# Side-chain edits to a minibinder against a plant EVE domain

The target, an EVE domain-containing protein from Mesangiospermae (possibly one domain of it): MGKGKRYWLLKTEPSEWSWSDQEANGGVSKWDGVKNKQAQKNLRSMTLGDLCFFYHSGTKSRCVVGVVEVAREWYADDGEGEGAVDVKAVGEMRRFVDLKEMKGDKGIVKDFVLFRQPRLSVVPVEADVWKKICELGDGFSGDDDDDDGKEDRESSSDES

The starting binder, a helical miniprotein of 64 residues: QEYYYYLWVLRLWGYPSLAEALRALRAYRRGGAYESRPPRARRRYDFQAEIILRAQRYERRRQQ

The two are predicted to dock like this:
Amino acid sequence: MGKGKRYWLLKTEPSEWSWSDQEANGGVSKWDGVKNKQAQKNLRSMTLGDLCFFYHSGTKSRCVVGVVEVAREWYADDGEGEGAVDVKAVGEMRRFVDLKEMKGDKGIVKDFVLFRQPRLSVVPVEADVWKKICELGDGFSGDDDDDDGKEDRESSSDES
Amino acid sequence: QEYYYYLWVLRLWGYPSLAEALRALRAYRRGGAYESRPPRARRRYDFQAEIILRAQRYERRRQQ
């Protein structure tokens, strides 16, 4: 079947909304305030269960720290004319993957929009780029079903 | 079904019922704590309020 899970990266200023904020109180939050037209188009493309890297985009820290999943598909956000999705925390990266580490992997740099559109806050992630970043971080808590479309080796697990 | 999603979220947040969530929302506002909280705490509260109020709206429609 042609249904493949899609992968994304969501940028956040940790001083405004950090991974710790995302994890708290059952881990579900609204992902709003996305004003860029391309980023909104990307949000509209998300489907339930899509996985997103939670990326701290601060002056002091630029790294993938966790993974969230789409818990509610795009809906109009009142009063703005823009839309949002809801995301639920899945798990923390076993090792944070900073921007410099990603830059050191030519396979990531070649195929990752993050490096070509640095202002884009909702970034599509190709499946092979997703796998490479997960390998750099030694996977994430709860990744036992995520290693598709292959076998669930080491990158999918309920281990934290 | 949006109503069951809202109830699921309330349970994840530790609210045993919509009534309990509504009481918590009202108590938080009366206490004045909202204005003194850092922006991230206010953002969390705003989303909780949105979910709670949407759940209330659906509940009233089901009662009709």
């Amino acid at each position: 079947m042609g249904k493949g899970k899609r992968y994304w990266l969501l940028k956040t200023e940790p001083s405004e909304w950090s991974w710790s904020d995302q994890e708290a109180n059952g881990g579900v939050s609204k992902w709003d305030g996305v004003k860029n037209k391309q980023a909104q188009k990307n949000l509209r493309s998300m489907t339930l269960g899509d996985l997103c890297f939670f990326y701290h985009s601060g002056t002091k820290s630029r790294c993938v720290v966790g993974v969230v999943e789409v818990a509610r598909e795009w809906y109009a956000d009142d009063g703005e004319g823009e839309g949002a999705v809801d995301v639920k925390a899945v798990g923390e990266m076993r090792r944070f993957v900073d921007l410099k580490e990603m830059k050191g992997d030519k396979g990531i740099v070649k195929d990752f929009v993050l490096f070509r559109q640095p202002r884009l806050s909702v970034v599509p992630v190709e499946a092979d780029v997703w796998k490479k970043i997960c390998e750099l971080g030694d996977g994430f808590s709860g990744d036992d079903d995520d290693d598709d479309g292959k076998e669930d080796r080491e990158s999918s697990s309920d281990e934290s | 079904q949006e109503y069951y999603y809202y109830l699921w979220v309330l349970r994840l947040w530790g609210y045993p019922s919509l009534a309990e969530a509504l009481r918590a929302l009202r108590a938080y506002r009366r206490g004045g704590a909202y204005e003194s909280r850092p922006p991230r705490a206010r953002r969390r509260y705003d989303f909780q309020a949105e979910i709670i109020l949407r759940a209330q709206r659906y509940e009233r429609r089901r009662q009709q």

The site centres on target strand residues V28, S29 and K30, together with A71, R72, D86 and K88. Around them lie helical D21 and loop residues such as W17, N25, D32, D77 and D78, giving a small hydrophobic patch a highly charged surround. The binder meets it with helices 1 and 3.

All structures and binding outcomes here come from computation, with nothing measured. Each variant is built on and compared with the best design so far, called the reference. Edits always name binder residues.

## Y5->F

Y5, on helix 1, lies against target A71, R72 and D86 and hydrogen-bonds to D86. The predicted effect of Y5->F is weaker binding. The variant cannot be placed reliably on the target, but since only the hydroxyl is removed, the bond to D86 probably matters.

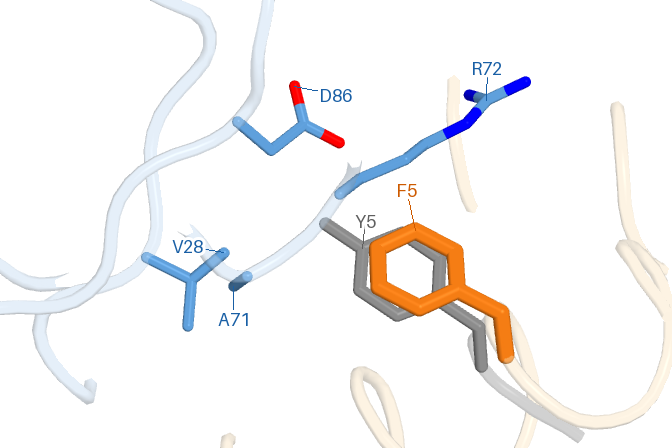
Y5->F beside target V28, A71, R72 and D86, with the old side chain gray, the new one orange and target residues blue. In every panel, a dashed line is a polar contact in that particular model; the discussion ignores those that don't recur across predictions.

## R43->Y

R43, on helix 3, rests on target W17 and forms a salt bridge with D32. With tyrosine there, the predicted hold is looser. No dependable pose emerges. A ring might still cover W17, but it cannot supply the charge that pairs with D32.

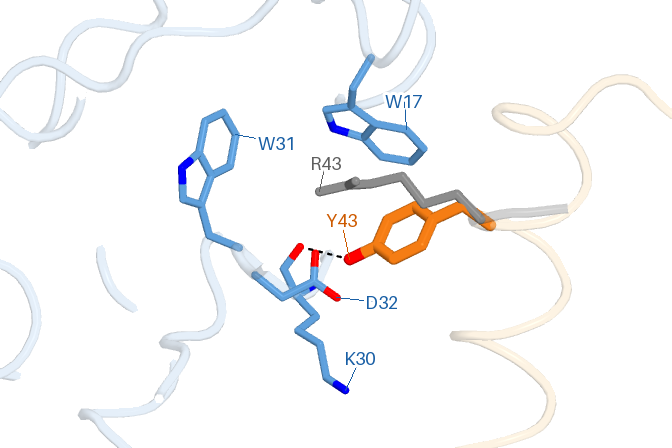
R43->Y with target W17, K30, W31 and D32.

## W13->F/R61->A

W13, on helix 1, touches target N25 and hydrogen-bonds to its backbone, while R61, on helix 3, has no lasting contact. This variant shows essentially no change in predicted affinity and is not kept. F13 settles against target V28, so new hydrophobic packing may offset the lost bond.

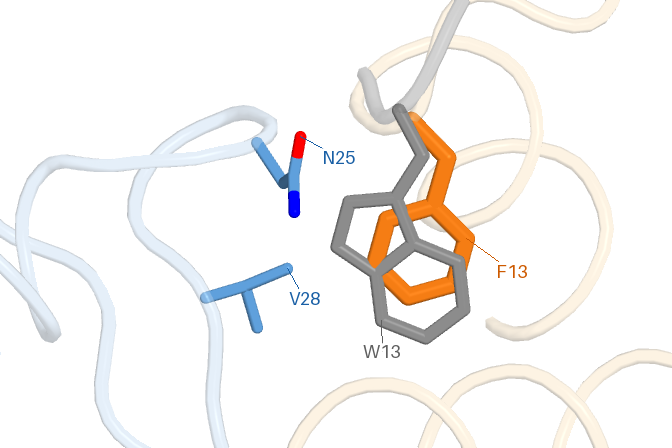
W13->F with target N25 and V28.

## R44->P

R44, on helix 3, grips target D21 through a salt bridge and a hydrogen bond to its backbone. R44->P likely disfavors complex formation. The bound arrangement is uncertain, but proline can make neither interaction and may also distort the helix.

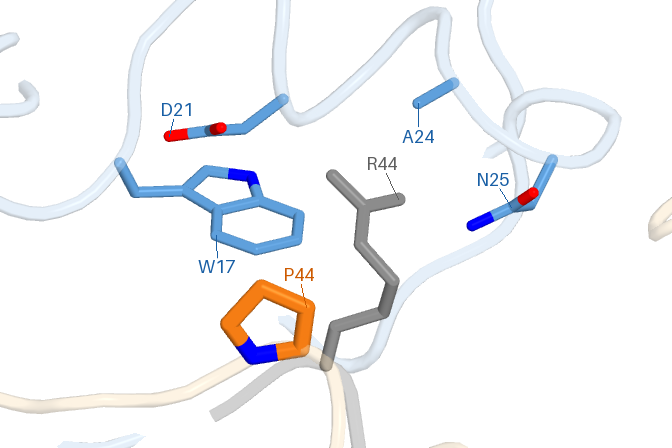
R44->P with target W17, D21, A24 and N25.

## E2->N

E2, at the start of helix 1, pairs with target R72. With asparagine, binding is expected to be neither stronger nor weaker, and the reference stands. N2 finds no steady partner, suggesting that this salt bridge is worth little, as is common for exposed ion pairs.

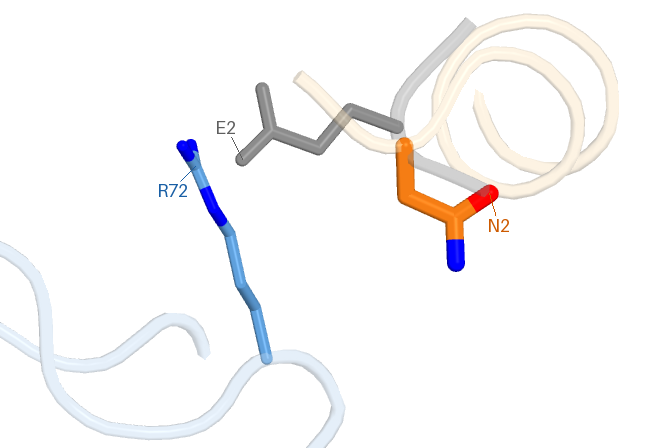
E2->N with target R72.

## V9->L

V9, on helix 1, sits against target V28. Changing it to leucine tightens the predicted hold, and this variant becomes the reference. L9 still meets V28, while binder L12 loses touch with target K88. The longer side chain probably fills the space over V28 better.

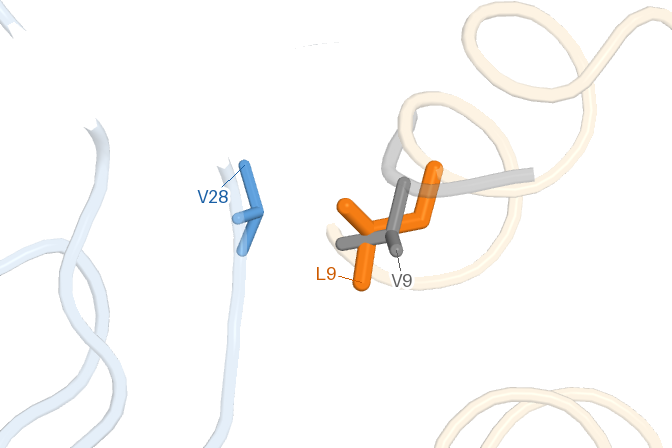
V9->L with target V28.

## L9->F/R44->Y

In this reference, L9 covers target V28, and R44 bonds to the backbone of target D21 and leans on N25. The variant shows a large loss in predicted affinity, with no trustworthy pose. Phenylalanine may crowd V28, and tyrosine may fail to replace arginine's hydrogen bond, but the two effects cannot be separated.

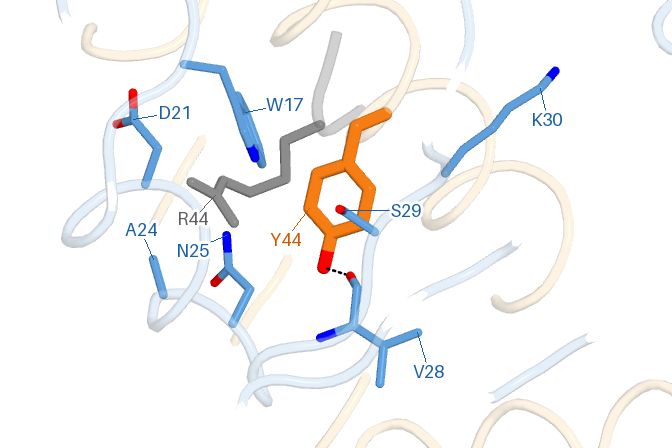
R44->Y with target W17, D21, A24, N25, V28, S29 and K30.

## R26->A

R26, on helix 2, has no persistent contact with the target. R26->A likely leaves complex formation unaffected, and the reference is unchanged. A26 makes no stable contact either, as fits a position outside the interface.

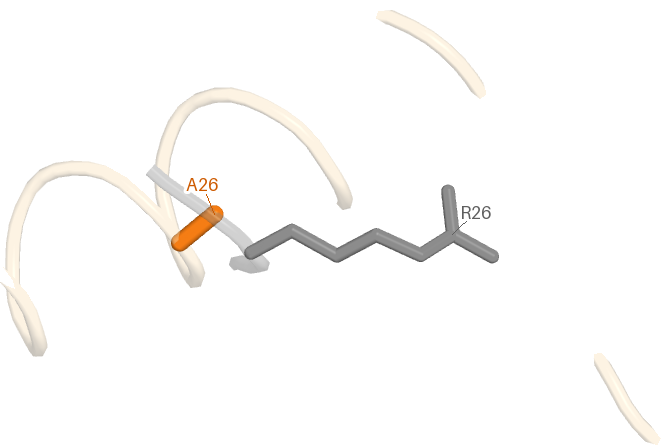
R26->A, with no target residue near enough to draw.

## R40->S

R40, on helix 3, bonds to the backbone of target S15, lies against W17 and D21, and forms a salt bridge with D21. The predicted effect of R40->S is stronger binding, and the edit is carried forward. S40 still touches W17 and D21 and now hydrogen-bonds to D21. A short polar residue may engage the aspartate without the cost of ordering a long, flexible arginine.

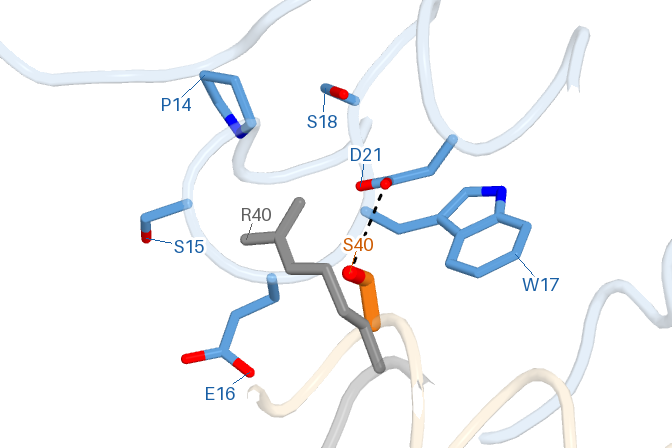
R40->S with target P14, S15, E16, W17, S18 and D21.

## R26->A/R54->A

R26 is off the interface, whereas R54, on helix 3, pairs with target D78 and lies near the like charge of target R72. With both changed to alanine, the modelled hold is tighter, making this the reference. Neither alanine engages the target, and binder E2 loses its salt bridge to R72. Since R26->A alone made little difference, R54->A is the likelier cause, perhaps because relieving repulsion from R72 outweighs losing D78.

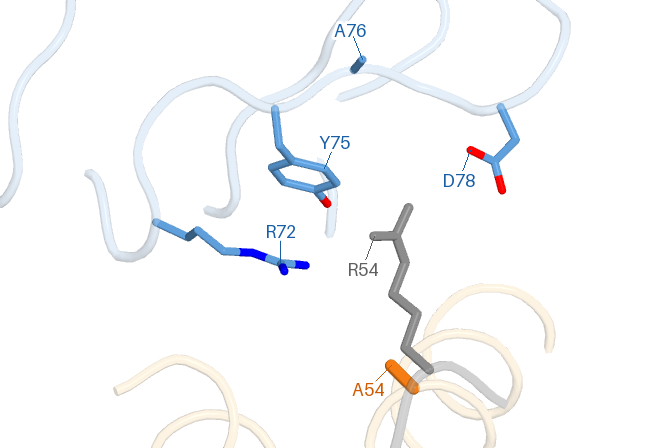
R54->A with target R72, Y75, A76 and D78.

## G31->S/R37->A

Neither G31, on helix 2, nor R37, in a loop, keeps any contact with the target. The variant gains predicted affinity, and both edits join the reference. The new residues also lack steady partners, so contacts do not explain the gain, and neither edit can be credited alone.

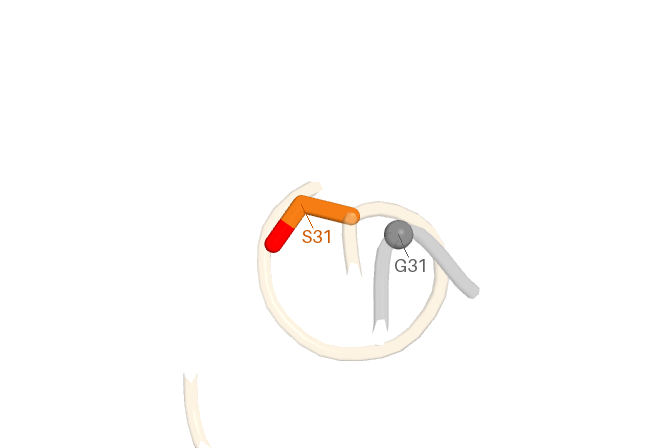
G31->S, with no target residue near enough to draw.

## Y5->F/L12->V

Y5 now lies against target R72 and D86, still hydrogen-bonded to D86, and L12, further along helix 1, covers target G26 and V28. Together these edits are predicted to strongly disfavor complex formation. F5 touches A71, R72 and D86 without the bond, and V12 reaches only G26. The missing hydroxyl was already costly alone, and lost packing on V28 may add to that.

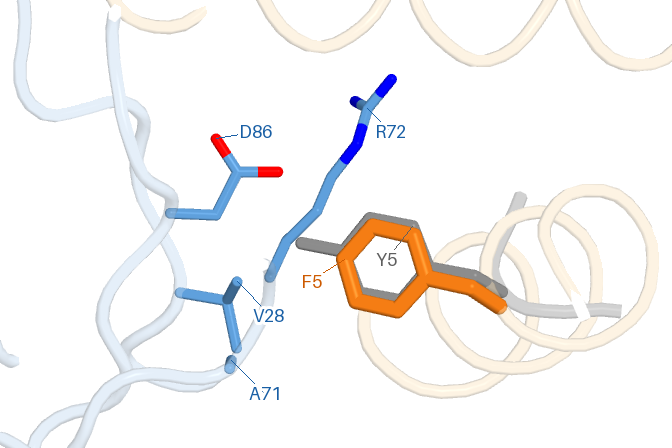
Y5->F with target V28, A71, R72 and D86.

## E50->Y

E50, on helix 3, forms a salt bridge with target K30 while sitting near the negative charge of D77. With tyrosine, binding is expected to weaken. Y50 rests on target Y75, which apparently does not repay the lost pairing with K30, even with the repulsion from D77 gone.

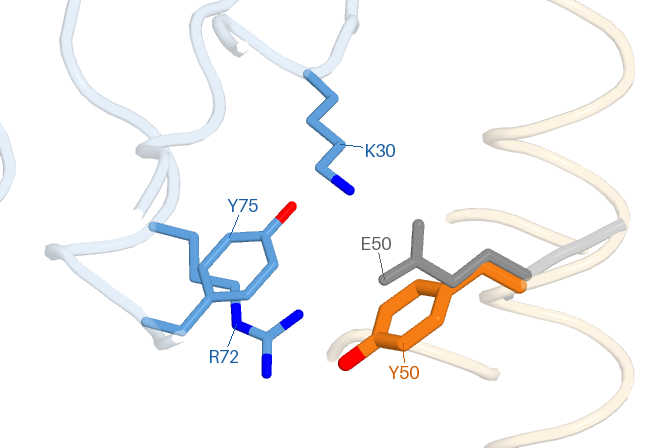
E50->Y with target K30, R72 and Y75.

## L12->F/R44->T

L12 covers target G26 and V28, while R44 touches target N25 and bonds to the D21 backbone. After both edits, the predicted hold is far looser. F12 keeps leucine's contacts and adds target K88, and T44 retains N25 but loses the bond. Binder W13 shifts from target N25 to G26, giving up its own hydrogen bond, while binder R43 gains one to the backbone of target K30. Losing the bonds to D21 and N25 is a plausible cause, though neither edit is isolated.

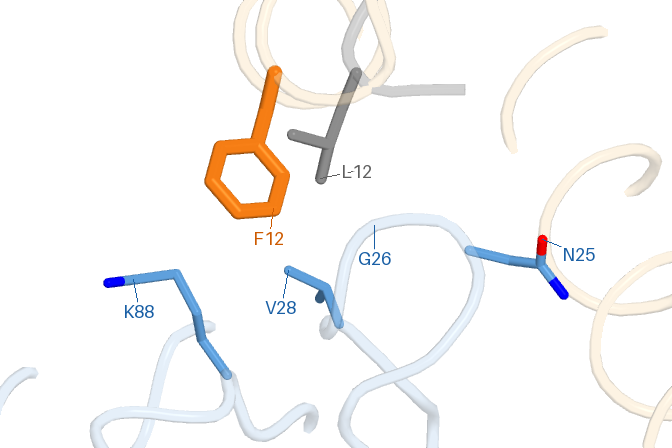
L12->F with target N25, G26, V28 and K88.

## W8->D/P39->H

W8, on helix 1, lies across target V28 and K88, and P39, on helix 3, only grazes target E16. Computed affinity is about the same, and the edits are not kept. D8 has no lasting contact, while H39 settles against E16. Either the tryptophan contributes little or the histidine compensates for its loss.

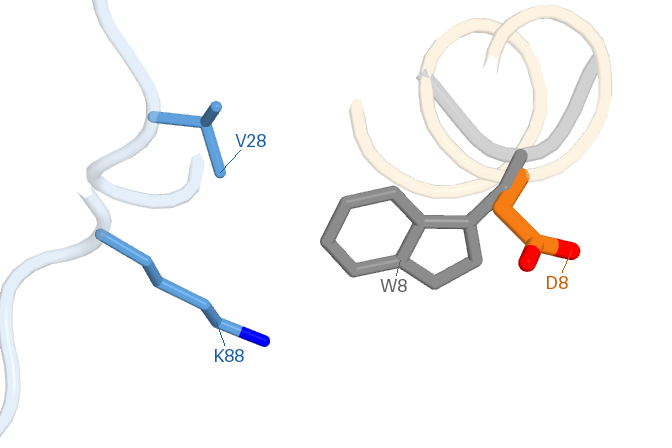
W8->D with target V28 and K88.

## Y5->R

Y5 sets its ring against target R72 and D86 and offers its hydroxyl to D86. Y5->R is predicted to disfavor complex formation heavily, and no reliable pose is found. Arginine could in principle pair with D86, but it removes the ring and probably brings positive charge too near R72.

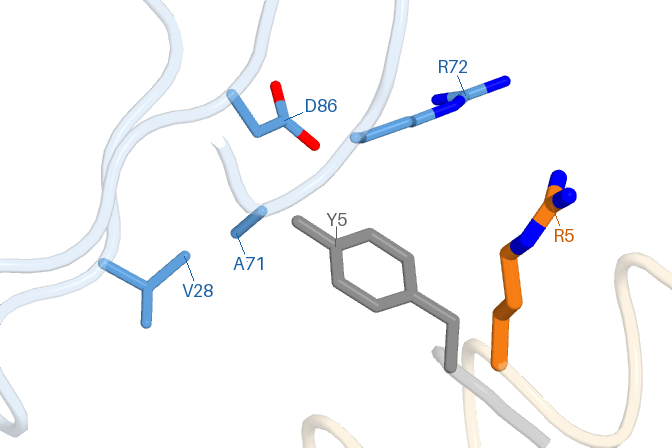
Y5->R with target V28, A71, R72 and D86.

## The final design and what the target wants

The best design of the series: QEYYYYLWLLRLWGYPSLAEALRALAAYRRSGAYESAPPSARRRYDFQAEIILAAQRYERRRQQ

It carries V9->L/R26->A/G31->S/R37->A/R40->S/R54->A. Its predicted binding is far better than that of the start, and its interface is modelled with confidence.

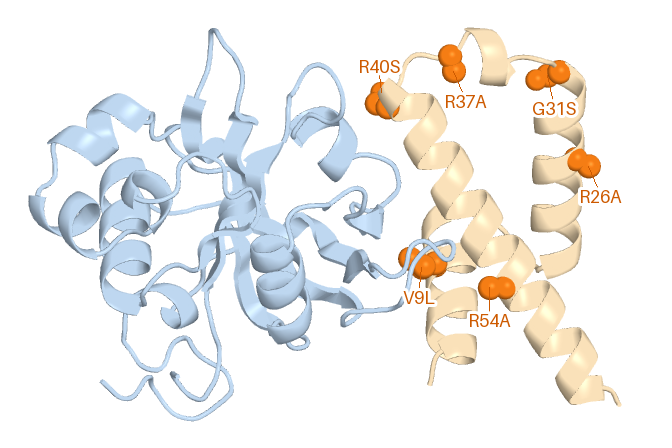
The final complex, with the target pale blue, the binder pale orange and the side chains that differ from the start as orange spheres.

On binder helix 1, the predictions favor tyrosine at position 5, with its hydroxyl on target D86, and leucine at position 9 over target V28. Binder L12 extends that hydrophobic cover, although its replacements were only tested alongside other edits. Positions 2, 8 and 13 appear more tolerant, the last two on the evidence of paired edits.

On helix 3, they favor a small polar serine at position 40 beside target D21, arginine at 43 for W17 and D32, and glutamate at 50 for K30. Arginine also appears preferred at 44, where it reaches the D21 backbone, since every variant replacing it fares worse. Binder F47 lies over target V28, S29, K30 and D86, but it is never edited, so its importance is inferred from structure alone.

The predictions argue against proline at position 44 and against positive charge near target R72, whether from position 5 or 54. Salt bridges need judging individually: those from binder positions 2, 40 and 54 seem dispensable, while trading those at 43 or 50 for tyrosine weakens predicted binding.